# Engineering an antibody Fv against a THUMP domain-containing protein

Target, a THUMP domain-containing protein or one domain of it: EVIMGYQGEMSLKGLNRNQFESTMMKILRYRLKTVGKFRVYCTQSTFYMEPEEDDIDMDLAFERVSKVFGLAALSRAVVCEKDFDTICQTAEDYLGDSLHGIKTFKVEARRSDKTFPMTSPELMRELGAYLLGRHNYLRVDVKNPQFKVIVEIRDYGAYIHGPKIPGEGGLPVGTSGR

Starting Fv, with VH and VL each numbered sequentially: VH: DVQLQESGPSLVKPSQTLSLTCSVTGDIIRINRASWIRKFPGNRLEYMGYVSSFGRTNYNPSLKSRISITRDTSKNQYYLDLNSVTTEDTATYYCANRAMRYWGQGTLVTVSA VL: DIVLTQSPATLSVTPGNSVSLSCRASQSVGFFLHWYQQKSHESPRLLIKFTKSRLSGIPSRFSGSGSGTDFTLSINSVETEDFGMYFCQQVYPPNLTFGGGTKLEIK

Co-folded model of the target and the binder:
Amino acid sequence: EVIMGYQGEMSLKGLNRNQFESTMMKILRYRLKTVGKFRVYCTQSTFYMEPEEDDIDMDLAFERVSKVFGLAALSRAVVCEKDFDTICQTAEDYLGDSLHGIKTFKVEARRSDKTFPMTSPELMRELGAYLLGRHNYLRVDVKNPQFKVIVEIRDYGAYIHGPKIPGEGGLPVGTSGR
Amino acid sequence: DVQLQESGPSLVKPSQTLSLTCSVTGDIIRINRASWIRKFPGNRLEYMGYVSSFGRTNYNPSLKSRISITRDTSKNQYYLDLNSVTTEDTATYYCANRAMRYWGQGTLVTVSA
Amino acid sequence: DIVLTQSPATLSVTPGNSVSLSCRASQSVGFFLHWYQQKSHESPRLLIKFTKSRLSGIPSRFSGSGSGTDFTLSINSVETEDFGMYFCQQVYPPNLTFGGGTKLEIK
């Protein structure tokens, strides 16, 4: 399991983006060091916080980093190999319980790795069909779903998560008021 | 070139625990799903279960009370424990990863008194 | 559990002829069915995923079809290296299961 932190477009205009991202990673590493060993890196405005040990308290880790200013949103995700069979099984394993008690959902897919053999619409359709087969009480609602299943196909792997959680941040870097 | 290799005892006594290790080279298992499968005499395959890339397990209901599948990402290994074995557990045991695209060579385990 | 019934149990064929192997599921698995080949003293080899998607390196003489409960593996113009066991597998979680197998042997 990994934590993904998303920066908003409202970074301070007077700050170097590289400086902002470097500072954010230092803050995130500091907040996480009392929880366990994490690899923290940033690509394309997304901060990744990956555990490097087994048995890390990810609930505590998420709580700690959710309070950091500068993040527009966060998600808890799992990463799996870029294989459609594995993506389906991983999505059901990780998010299946979250689909209980609702009536509508939507699959969203993004591919920064364009070599993946399924297009985003194909991935959305086929994963949606898989989940509907497992959860026959659901309907797809593309405008106002009660739950979003999100798959991001990246260079390292397939990242699967639910809806993003709002972070502290539309505020300038360094602003207090948690 | 991903390679998997099962290791462990070839002979186990009834009522004991069968413990096997799957060592993986050419791939880092952190993001892989891994399965254990066994082949009985007479060519019948049985899916035993898997461990997901985030540690969740799913077991064949016929084995659920006796099976444990675990991993150690720092050692790049998967493990199978099967408790309270009987002669009916005699089989060739395989580990497989990447949605069963890559398989180990298999290891024969005989359960006899 | 979903039971997969493969027929026939043994299929004898002269090289050059075409064959079809059947797999029937006790309940619908949609298109979530895979085919494996296992030759003597070898590990299973994944041939086809999701009913009809042939893996890279698998000869085009292998093809899959079907949906729901009835599935077929077809081998056009069987070659001598094709003899061995063939298994279907359903991958509709939580309980992945294999069929009993079809032995393809020389006539």
């Amino acid at each position: 399991e990994v934590i993904m932190g998303y920066q908003g477009e409202m970074s301070l205009k007077g700050l170097n983006r590289n400086q902002f991202e470097s500072t954010m990673m230092k803050i995130l590493r500091y907040r996480l060091k009392t929880v366990g060993k994490f690899r923290v890196y940033c690509t394309q405005s997304t901060f990744y916080m990956e555990p490097e040990e087994d048995d890390i308290d990810m609930d505590l880790a998420f709580e700690r980093v959710s309070k950091v200013f500068g993040l527009a949103a966060l998600s808890r995700a799992v990463v799996c190999e870029k294989d459609f069979d594995t993506i389906c099984q991983t999505a059901e394993d990780y998010l299946g319980d979250s689909l209980h008690g609702i009536k509508t959902f939507k699959v969203e897919a993004r591919r920064s790795d364009k070599t993946f053999p399924m297009t985003s619409p194909e991935l959305m359709r086929e994963l949606g069909a898989y989940l509907l087969g497992r959860h026959n009480y659901l309907r797809v609602d593309v405008k106002n779903p009660q739950f979003k299943v999100i798959v991001e196909i990246r260079d390292y792997g397939a990242y699967i998560h639910g809806p993003k959680i709002p972070g502290e941040g539309g505020l300038p870097v360094g602003t207090s008021g948690r | 070139d991903v390679q998997l290799q099962e290791s462990g005892p070839s002979l186990v006594k009834p009522s004991q625990t069968l413990s096997l290790t799957c060592s993986v080279t050419g791939d880092i298992i952190r993001i892989n799903r891994a399965s254990w499968i066994r082949k009985f005499p007479g060519n019948r395959l049985e899916y035993m279960g898997y461990v997901s890339s985030f540690g969740r397990t799913n077991y064949n209901p016929s084995l659920k009370s006796r099976i444990s599948i675990t991993r150690d990402t720092s050692k790049n290994q998967y493990y199978l424990d099967l408790n309270s074995v009987t002669t009916e557990d005699t089989a060739t045991y395989y580990c497989a990863n990447r949605a069963m695209r890559y398989w180990g060579q298999g290891t024969l385990v005989t359960v006899s008194a | 559990d979903i039971v997969l019934t493969q027929s026939p149990a043994t299929l004898s064929v002269t090289p050059g002829n075409s064959v079809s192997l059947s797999c029937r599921a006790s309940q619908s698995v949609g298109f979530f069915l895979h085919w494996y080949q296992q030759k003597s003293h070898e590990s299973p080899r994944l041939l086809i995923k999701f009913t009809k998607s042939r893996l890279s390196g698998i000869p085009s003489r292998f093809s899959g079809s079907g949906s729901g409960t009835d599935f077929t593996l077809s081998i056009n113009s069987v070659e001598t290296e094709d003899f061995g066991m063939y298994f279907c597998q359903q991958v509709y979680p939580p309980n992945l299961t294999f069929g009993g197998g079809t032995k393809l042997e020389i006539k």

All structures and changes in binding described here are predictions, not measurements.

## CDR-H2 and the loops around target F84 and D85

Round 1 tests VH S53I + VL K49H. VH S53 hydrogen-bonds to the backbone of target V79 and touches C80, while VL K49 forms a salt bridge with target D83. Relative to the starting baseline, the pair makes the predicted interaction much weaker. No reliable pose emerges, so contacts cannot show which mutation is responsible.

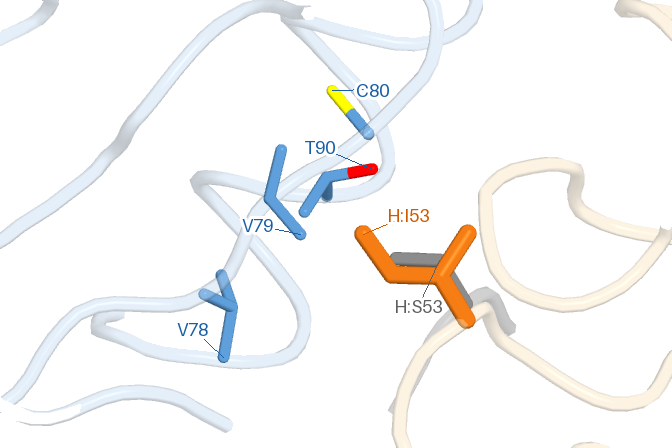
VH S53I overlaid on the earlier pose, with the old side chain gray, the new one orange, and target V78, V79, C80 and T90 blue. Here and below, any dashes link polar atoms that lie close in one sampled model; the description keeps to bonds found in a majority of the models.

Round 2 tries VH A99L + VL F50Y. VH A99 rests against target D85 and hydrogen-bonds through its backbone to E81; VL F50 lies against target F84 and D85. With these mutations, the modeled association seems to deteriorate sharply. The Fv cannot be placed confidently, perhaps because leucine needs more room than alanine's site offers.

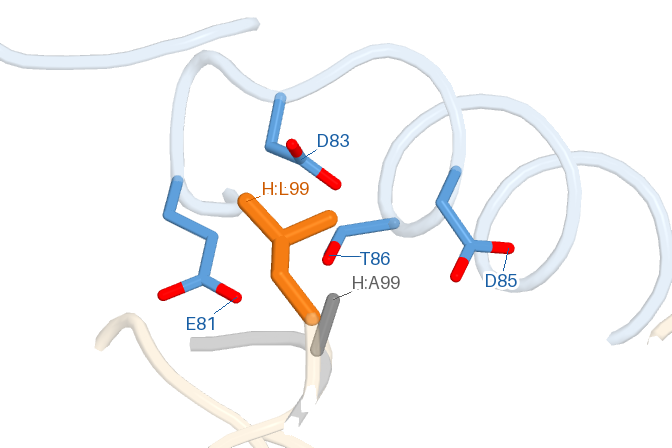
VH A99L overlaid on the earlier pose, near target E81, D83, D85 and T86.

Round 3 combines VH S53H + VL F31I, replacing the serine beside target V79 and a phenylalanine that grazes target F84 and E126. If the pair goes ahead, the baseline is expected to be the far better binder. There is no dependable pose, but histidine, like isoleucine, may be too bulky at VH 53.

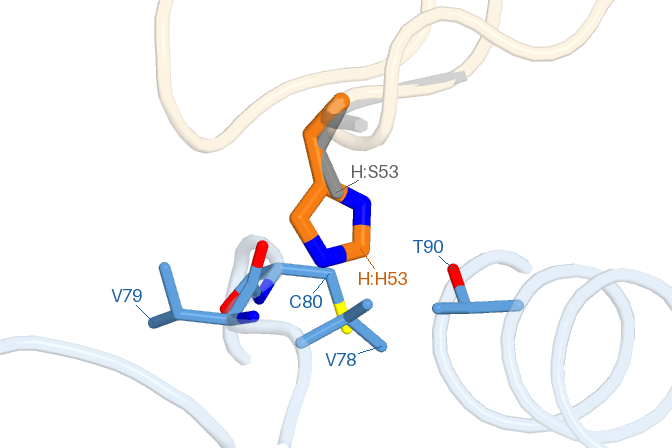
VH S53H overlaid on the earlier pose, near target V78, V79, C80 and T90.

Round 4 pairs VH R56K + VL F31I. The arginine touches target D93 and hydrogen-bonds to its backbone. The modeled complex suggests that the pair tightens binding, and it becomes the baseline. Lysine keeps both contacts, while VL I31 makes no lasting one, so the gain is unexplained. Since VL F31I is tolerated here, VH S53H probably caused the previous loss.

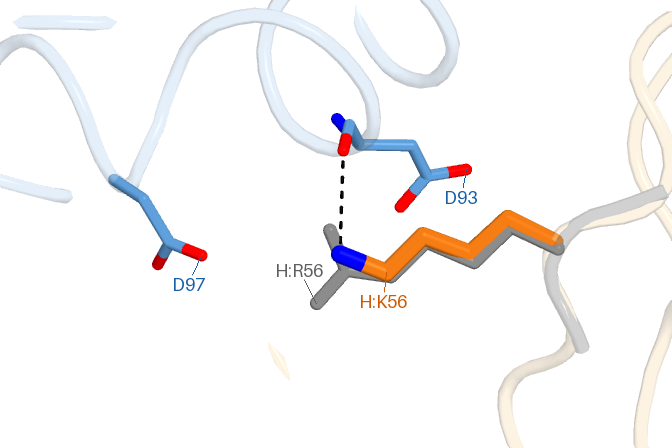
VH R56K with target D93 and D97.

Round 5 introduces VH Y50K + VH F54Y. VH Y50 hydrogen-bonds to target D93, and VH F54 nestles among target V78, T90, D93 and Y94. So modified, the binder's predicted affinity falls steeply. No pose is trustworthy, though an added hydroxyl could be costly in the partly nonpolar site around VH 54.

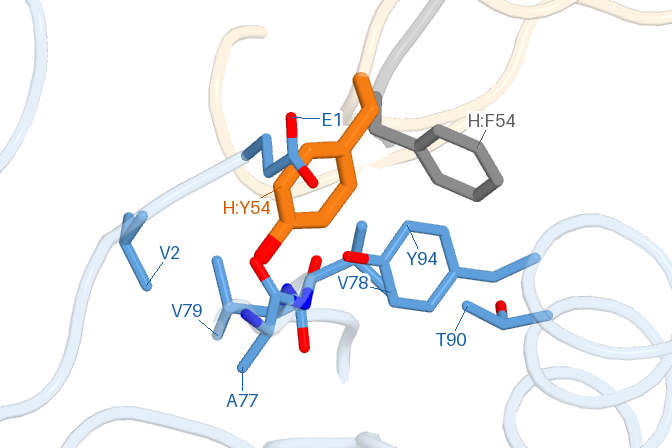
VH F54Y overlaid on the earlier pose, with target residues including V78, T90 and Y94.

## CDR-H1, CDR-H2 and CDR-L3

Round 6 tests VH I31K + VL P93G. VH I31 contacts target V79, C80 and Y156 and shares a backbone hydrogen bond with E81; VL P93 leans on target Y130 and R134. Relative to the baseline, the pair makes the computed interaction stronger and is carried forward.

The pose shifts, leaving VH K31 without a stable contact, while the VL G93 backbone hydrogen-bonds to target R134. VH K56 gains a salt bridge to target D97, VH S52 meets target D93, and VL I31 reaches target E126. These gains may outweigh the losses, which include the hydrogen bonds from VH Y50 and S53, but neither mutation can be credited alone.

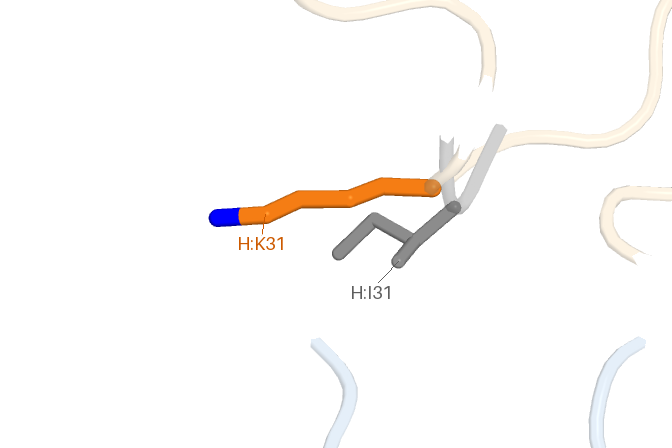
VH I31K, with the old binder superimposed on the new pose and no target residue near enough to draw.

Round 7 tries VH R30F + VH N32H. The arginine only brushes target D54, and the asparagine has no regular partner. With these mutations, the predicted association seems to deteriorate greatly. VH F30 has no lasting contact and VH H32 grazes target E81, changes too small to explain the loss.

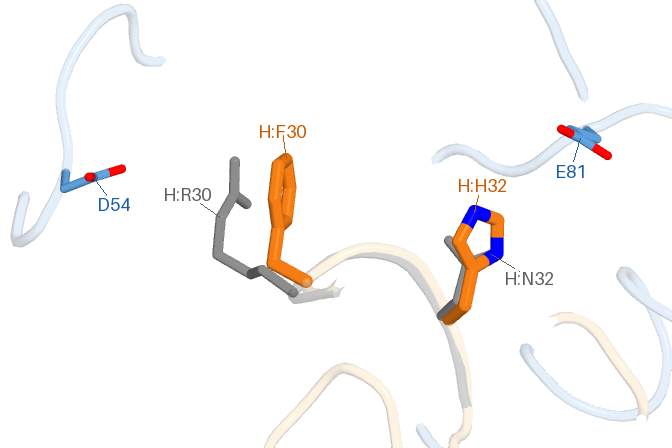
VH R30F + VH N32H with target D54 and E81.

Round 8 combines VH I29K + VH S53P. The isoleucine does not engage the target, and the serine now just reaches target D93. If the pair goes ahead, the baseline is predicted to be roughly matched, so it stays. Both new residues behave like the old. VH R30 gains hydrogen bonds to the backbone of target C80 and Y156, without evident net benefit.

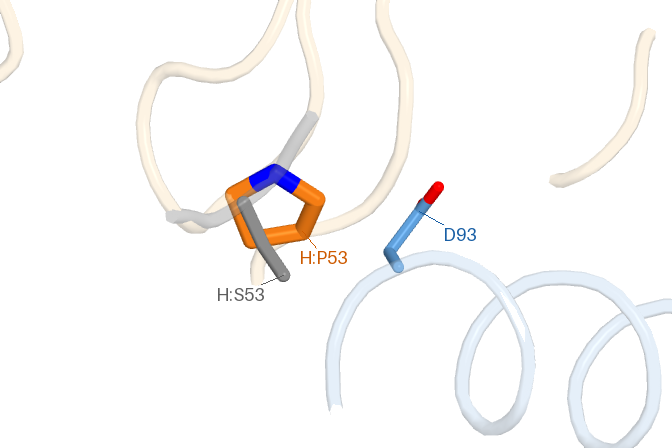
VH S53P beside target D93.

Round 9 introduces VL Y92F + VL G93S. Both old residues hydrogen-bond through their backbones to target R134, and the tyrosine covers target G133. The modeled complex suggests that the pair loosens binding. In a shifted pose, VL F92 contacts target Y130 and G133, but both bonds to R134 disappear, as does the salt bridge from VH K56 to target D97. Those losses plausibly account for the decline.

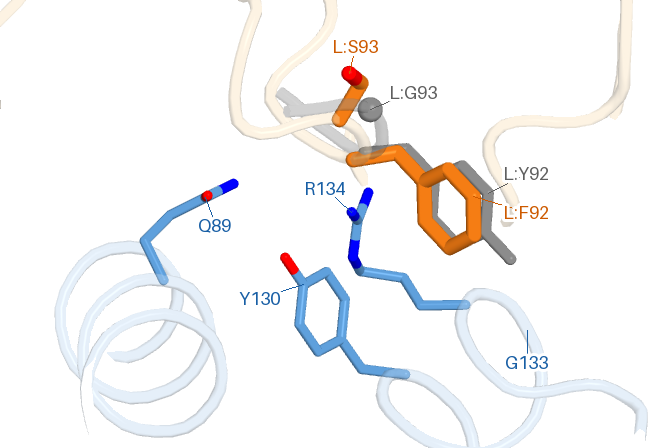
VL Y92F + VL G93S with target Q89, Y130, G133 and R134, the old binder superimposed on the new pose.

## Aromatic contacts and acidic patches

Round 10 pairs VH F54Y + VL F32S. VH F54 sits against target V78, D93 and Y94, and VL F32 against target A129 and Y130. When the binder is altered this way, its computed affinity drops sharply. No convincing pose remains. Both mutations make a nonpolar side chain more polar, and either could disrupt packing.

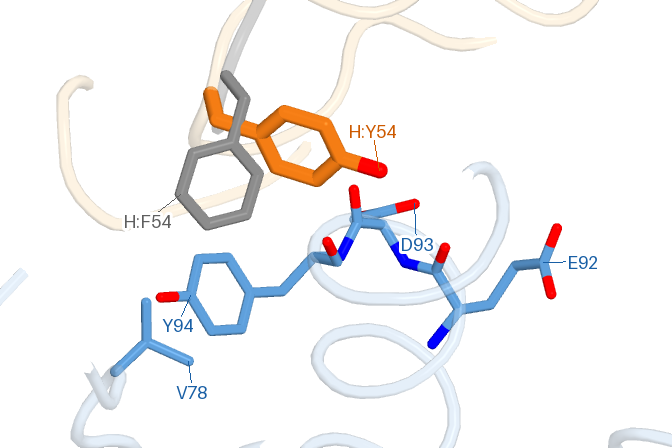
VH F54Y overlaid on the earlier pose, near target V78, E92, D93 and Y94.

Round 11 tests VL K49D + VL F50R. The lysine pairs with target D83, and the phenylalanine contacts target F84 and D85. Relative to the baseline, the predicted interaction is neither clearly stronger nor weaker, and the pair is set aside. VL D49 puts a like charge near target D83, while VL R50 still touches target F84. The pose shifts, and new contacts, including a hydrogen bond from VH R33 to target Q89, may offset lost salt bridges.

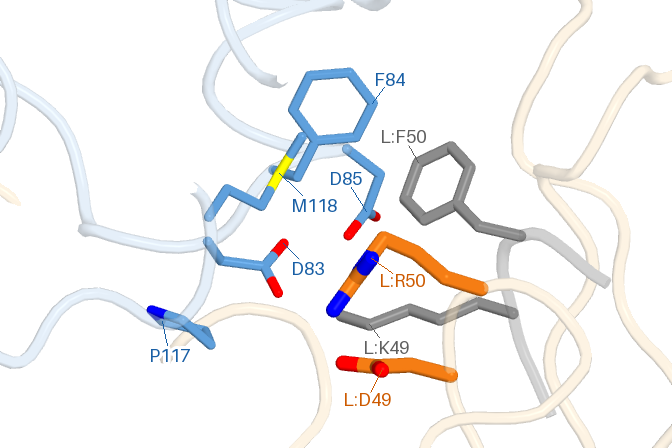
VL K49D + VL F50R with target D83, F84, D85, P117 and M118.

Round 12 tries VH S52H + VL F50Y. The serine touches target D93, and the phenylalanine target F84 and D85. With this pair, the modeled association seems to hold, and the baseline stays. VH H52 adds a hydrogen bond to target D93, and VL Y50 bonds to target F84 and D85. However, the Fv moves and loses salt bridges to target D93 and D97, possibly canceling the gain. Tolerance of VL F50Y points toward VH A99L as the problem in round 2.

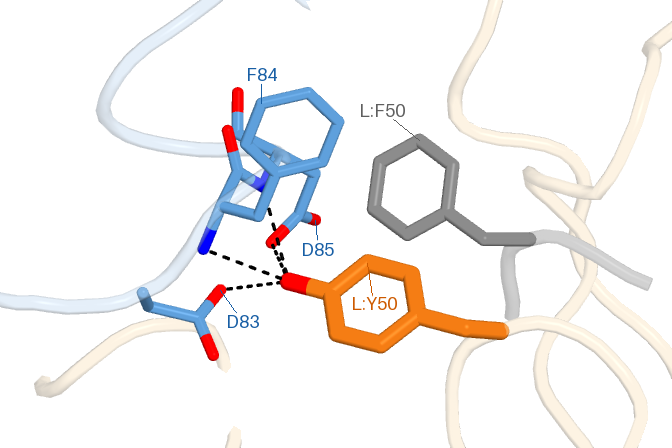
VL F50Y with target D83, F84 and D85.

Round 13 combines VH F54M + VH R101Y, replacing the ring against target V78, D93 and Y94 and an arginine salt-bridged to target E81 and D83. If these go ahead, the baseline is expected to bind far better than the variant. Methionine retains only target Y94, and tyrosine finds no stable partner. Reduced packing, lost charge pairing or both could be responsible.

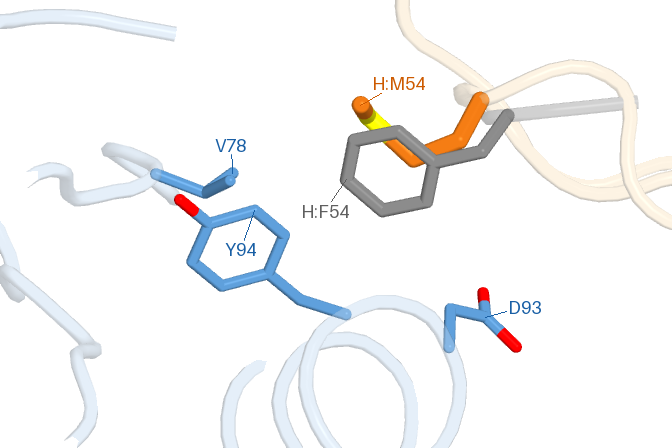
VH F54M with target V78, D93 and Y94.

Round 14 introduces VH S53P + VL T51I. The serine skims target D93, and the threonine has no persistent contact. The modeled complex suggests tighter binding, making this the new baseline. Proline settles against target D93 and may stiffen its loop, while VL I51 stays unengaged. Because VH S53P brought no gain alongside VH I29K, the accompanying mutations probably matter indirectly.

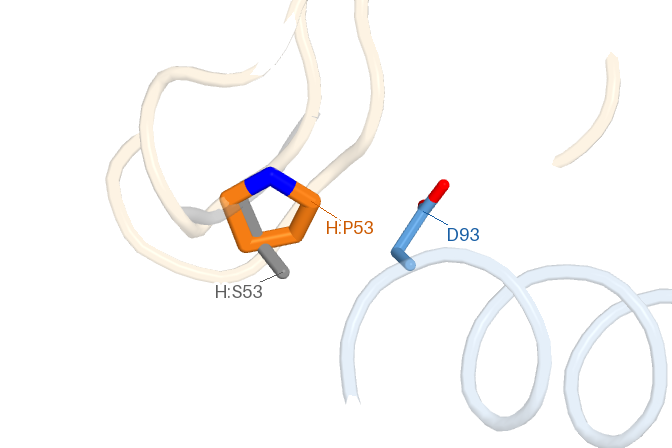
VH S53P with target D93.

## CDR-H1 and the loops facing target Y130 and R134

Round 15 pairs VH R30F + VL V91I. The arginine lightly touches target D54, and the valine backbone hydrogen-bonds to target R134. With the binder so modified, predicted affinity holds steady, and neither mutation is kept. VH F30 finds no partner, and VL I91 preserves the bond, as one might expect of a backbone contact.

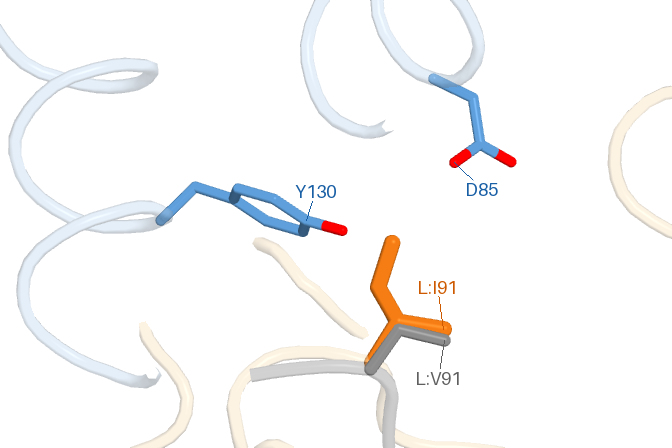
VL V91I with target D85 and Y130.

Round 16 tests VL F32K + VL P94D. The phenylalanine lies against target F84, A129 and Y130; the proline brushes target G133 and R134. Relative to the baseline, the pair makes the computed interaction much weaker. The pose is uncertain, but this result and round 10 both fit a need for a nonpolar side chain at VL 32.

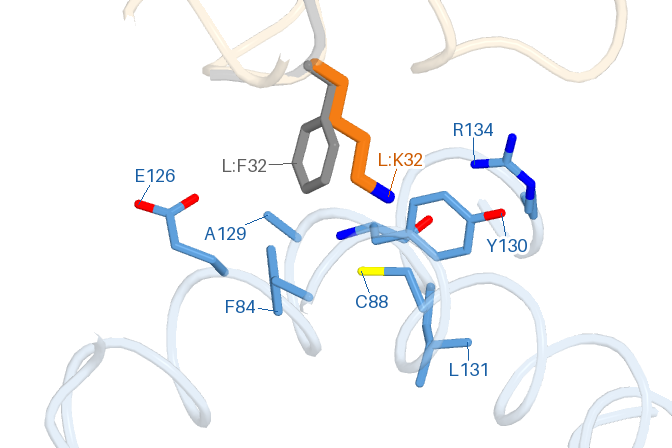
VL F32K overlaid on the earlier pose, with target residues including F84, A129 and Y130.

Round 17 tries VH N32H + VL V91I, changing an asparagine without stable contacts and the valine bonded to target R134. With these mutations, the predicted association seems to hold, leaving the baseline unchanged. Histidine stays unengaged, the backbone bond survives, and VL F32 gains contact with target E126. VH R30F and VH N32H are thus each tolerated alongside VL V91I, so their loss in round 7 may reflect their combination or the earlier baseline.

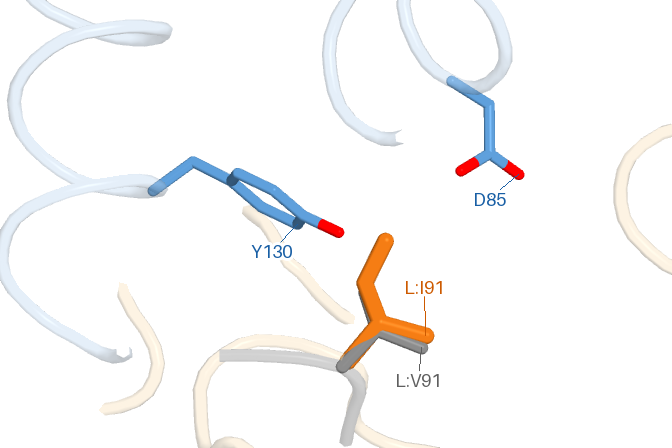
VL V91I near target D85 and Y130.

## What the target wants from a binder

The best design comes from round 14 and is predicted to bind far better than the start. It carries VH I31K + S53P + R56K and VL F31I + T51I + P93G.

Final Fv: VH: DVQLQESGPSLVKPSQTLSLTCSVTGDIIRKNRASWIRKFPGNRLEYMGYVSPFGKTNYNPSLKSRISITRDTSKNQYYLDLNSVTTEDTATYYCANRAMRYWGQGTLVTVSA VL: DIVLTQSPATLSVTPGNSVSLSCRASQSVGIFLHWYQQKSHESPRLLIKFIKSRLSGIPSRFSGSGSGTDFTLSINSVETEDFGMYFCQQVYGPNLTFGGGTKLEIK

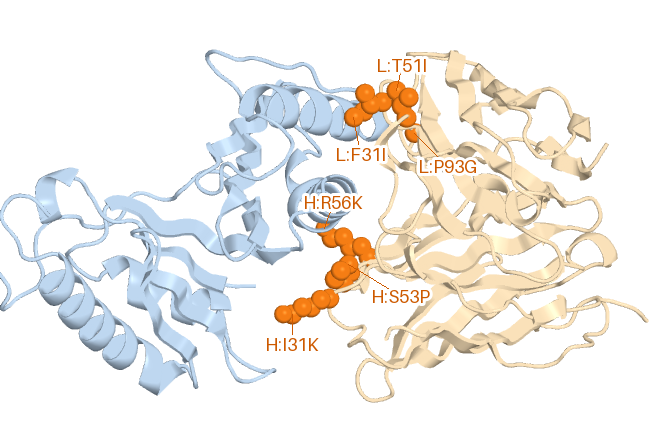
The final complex, with the target pale blue, the binder pale orange and the mutated side chains as orange spheres.

The predictions favor positive side chains facing the target's acids: VH R33 at D93, VH K56 at D97, and VH R98 and R101 at E81. VL K49 pairs with target D83 and D85, although it appears replaceable.

They also favor phenylalanine at VH 54, against target V78 and Y94, and at VL 32, against target F84, A129 and Y130. VL 50 is more permissive. Compact residues suit VH 53 and VH 99, and VL 91 to 93, ending in glycine, offer backbone hydrogen bonds to target R134.

The predictions discourage bulk at VH 53 or VH 99, polar replacements for the two phenylalanines, and losing the VH F54 ring together with the VH R101 charge. Extra hydrogen bonds bring no evident gain when salt bridges are lost in exchange. Since every mutation comes with a partner, these preferences at single positions remain inferences.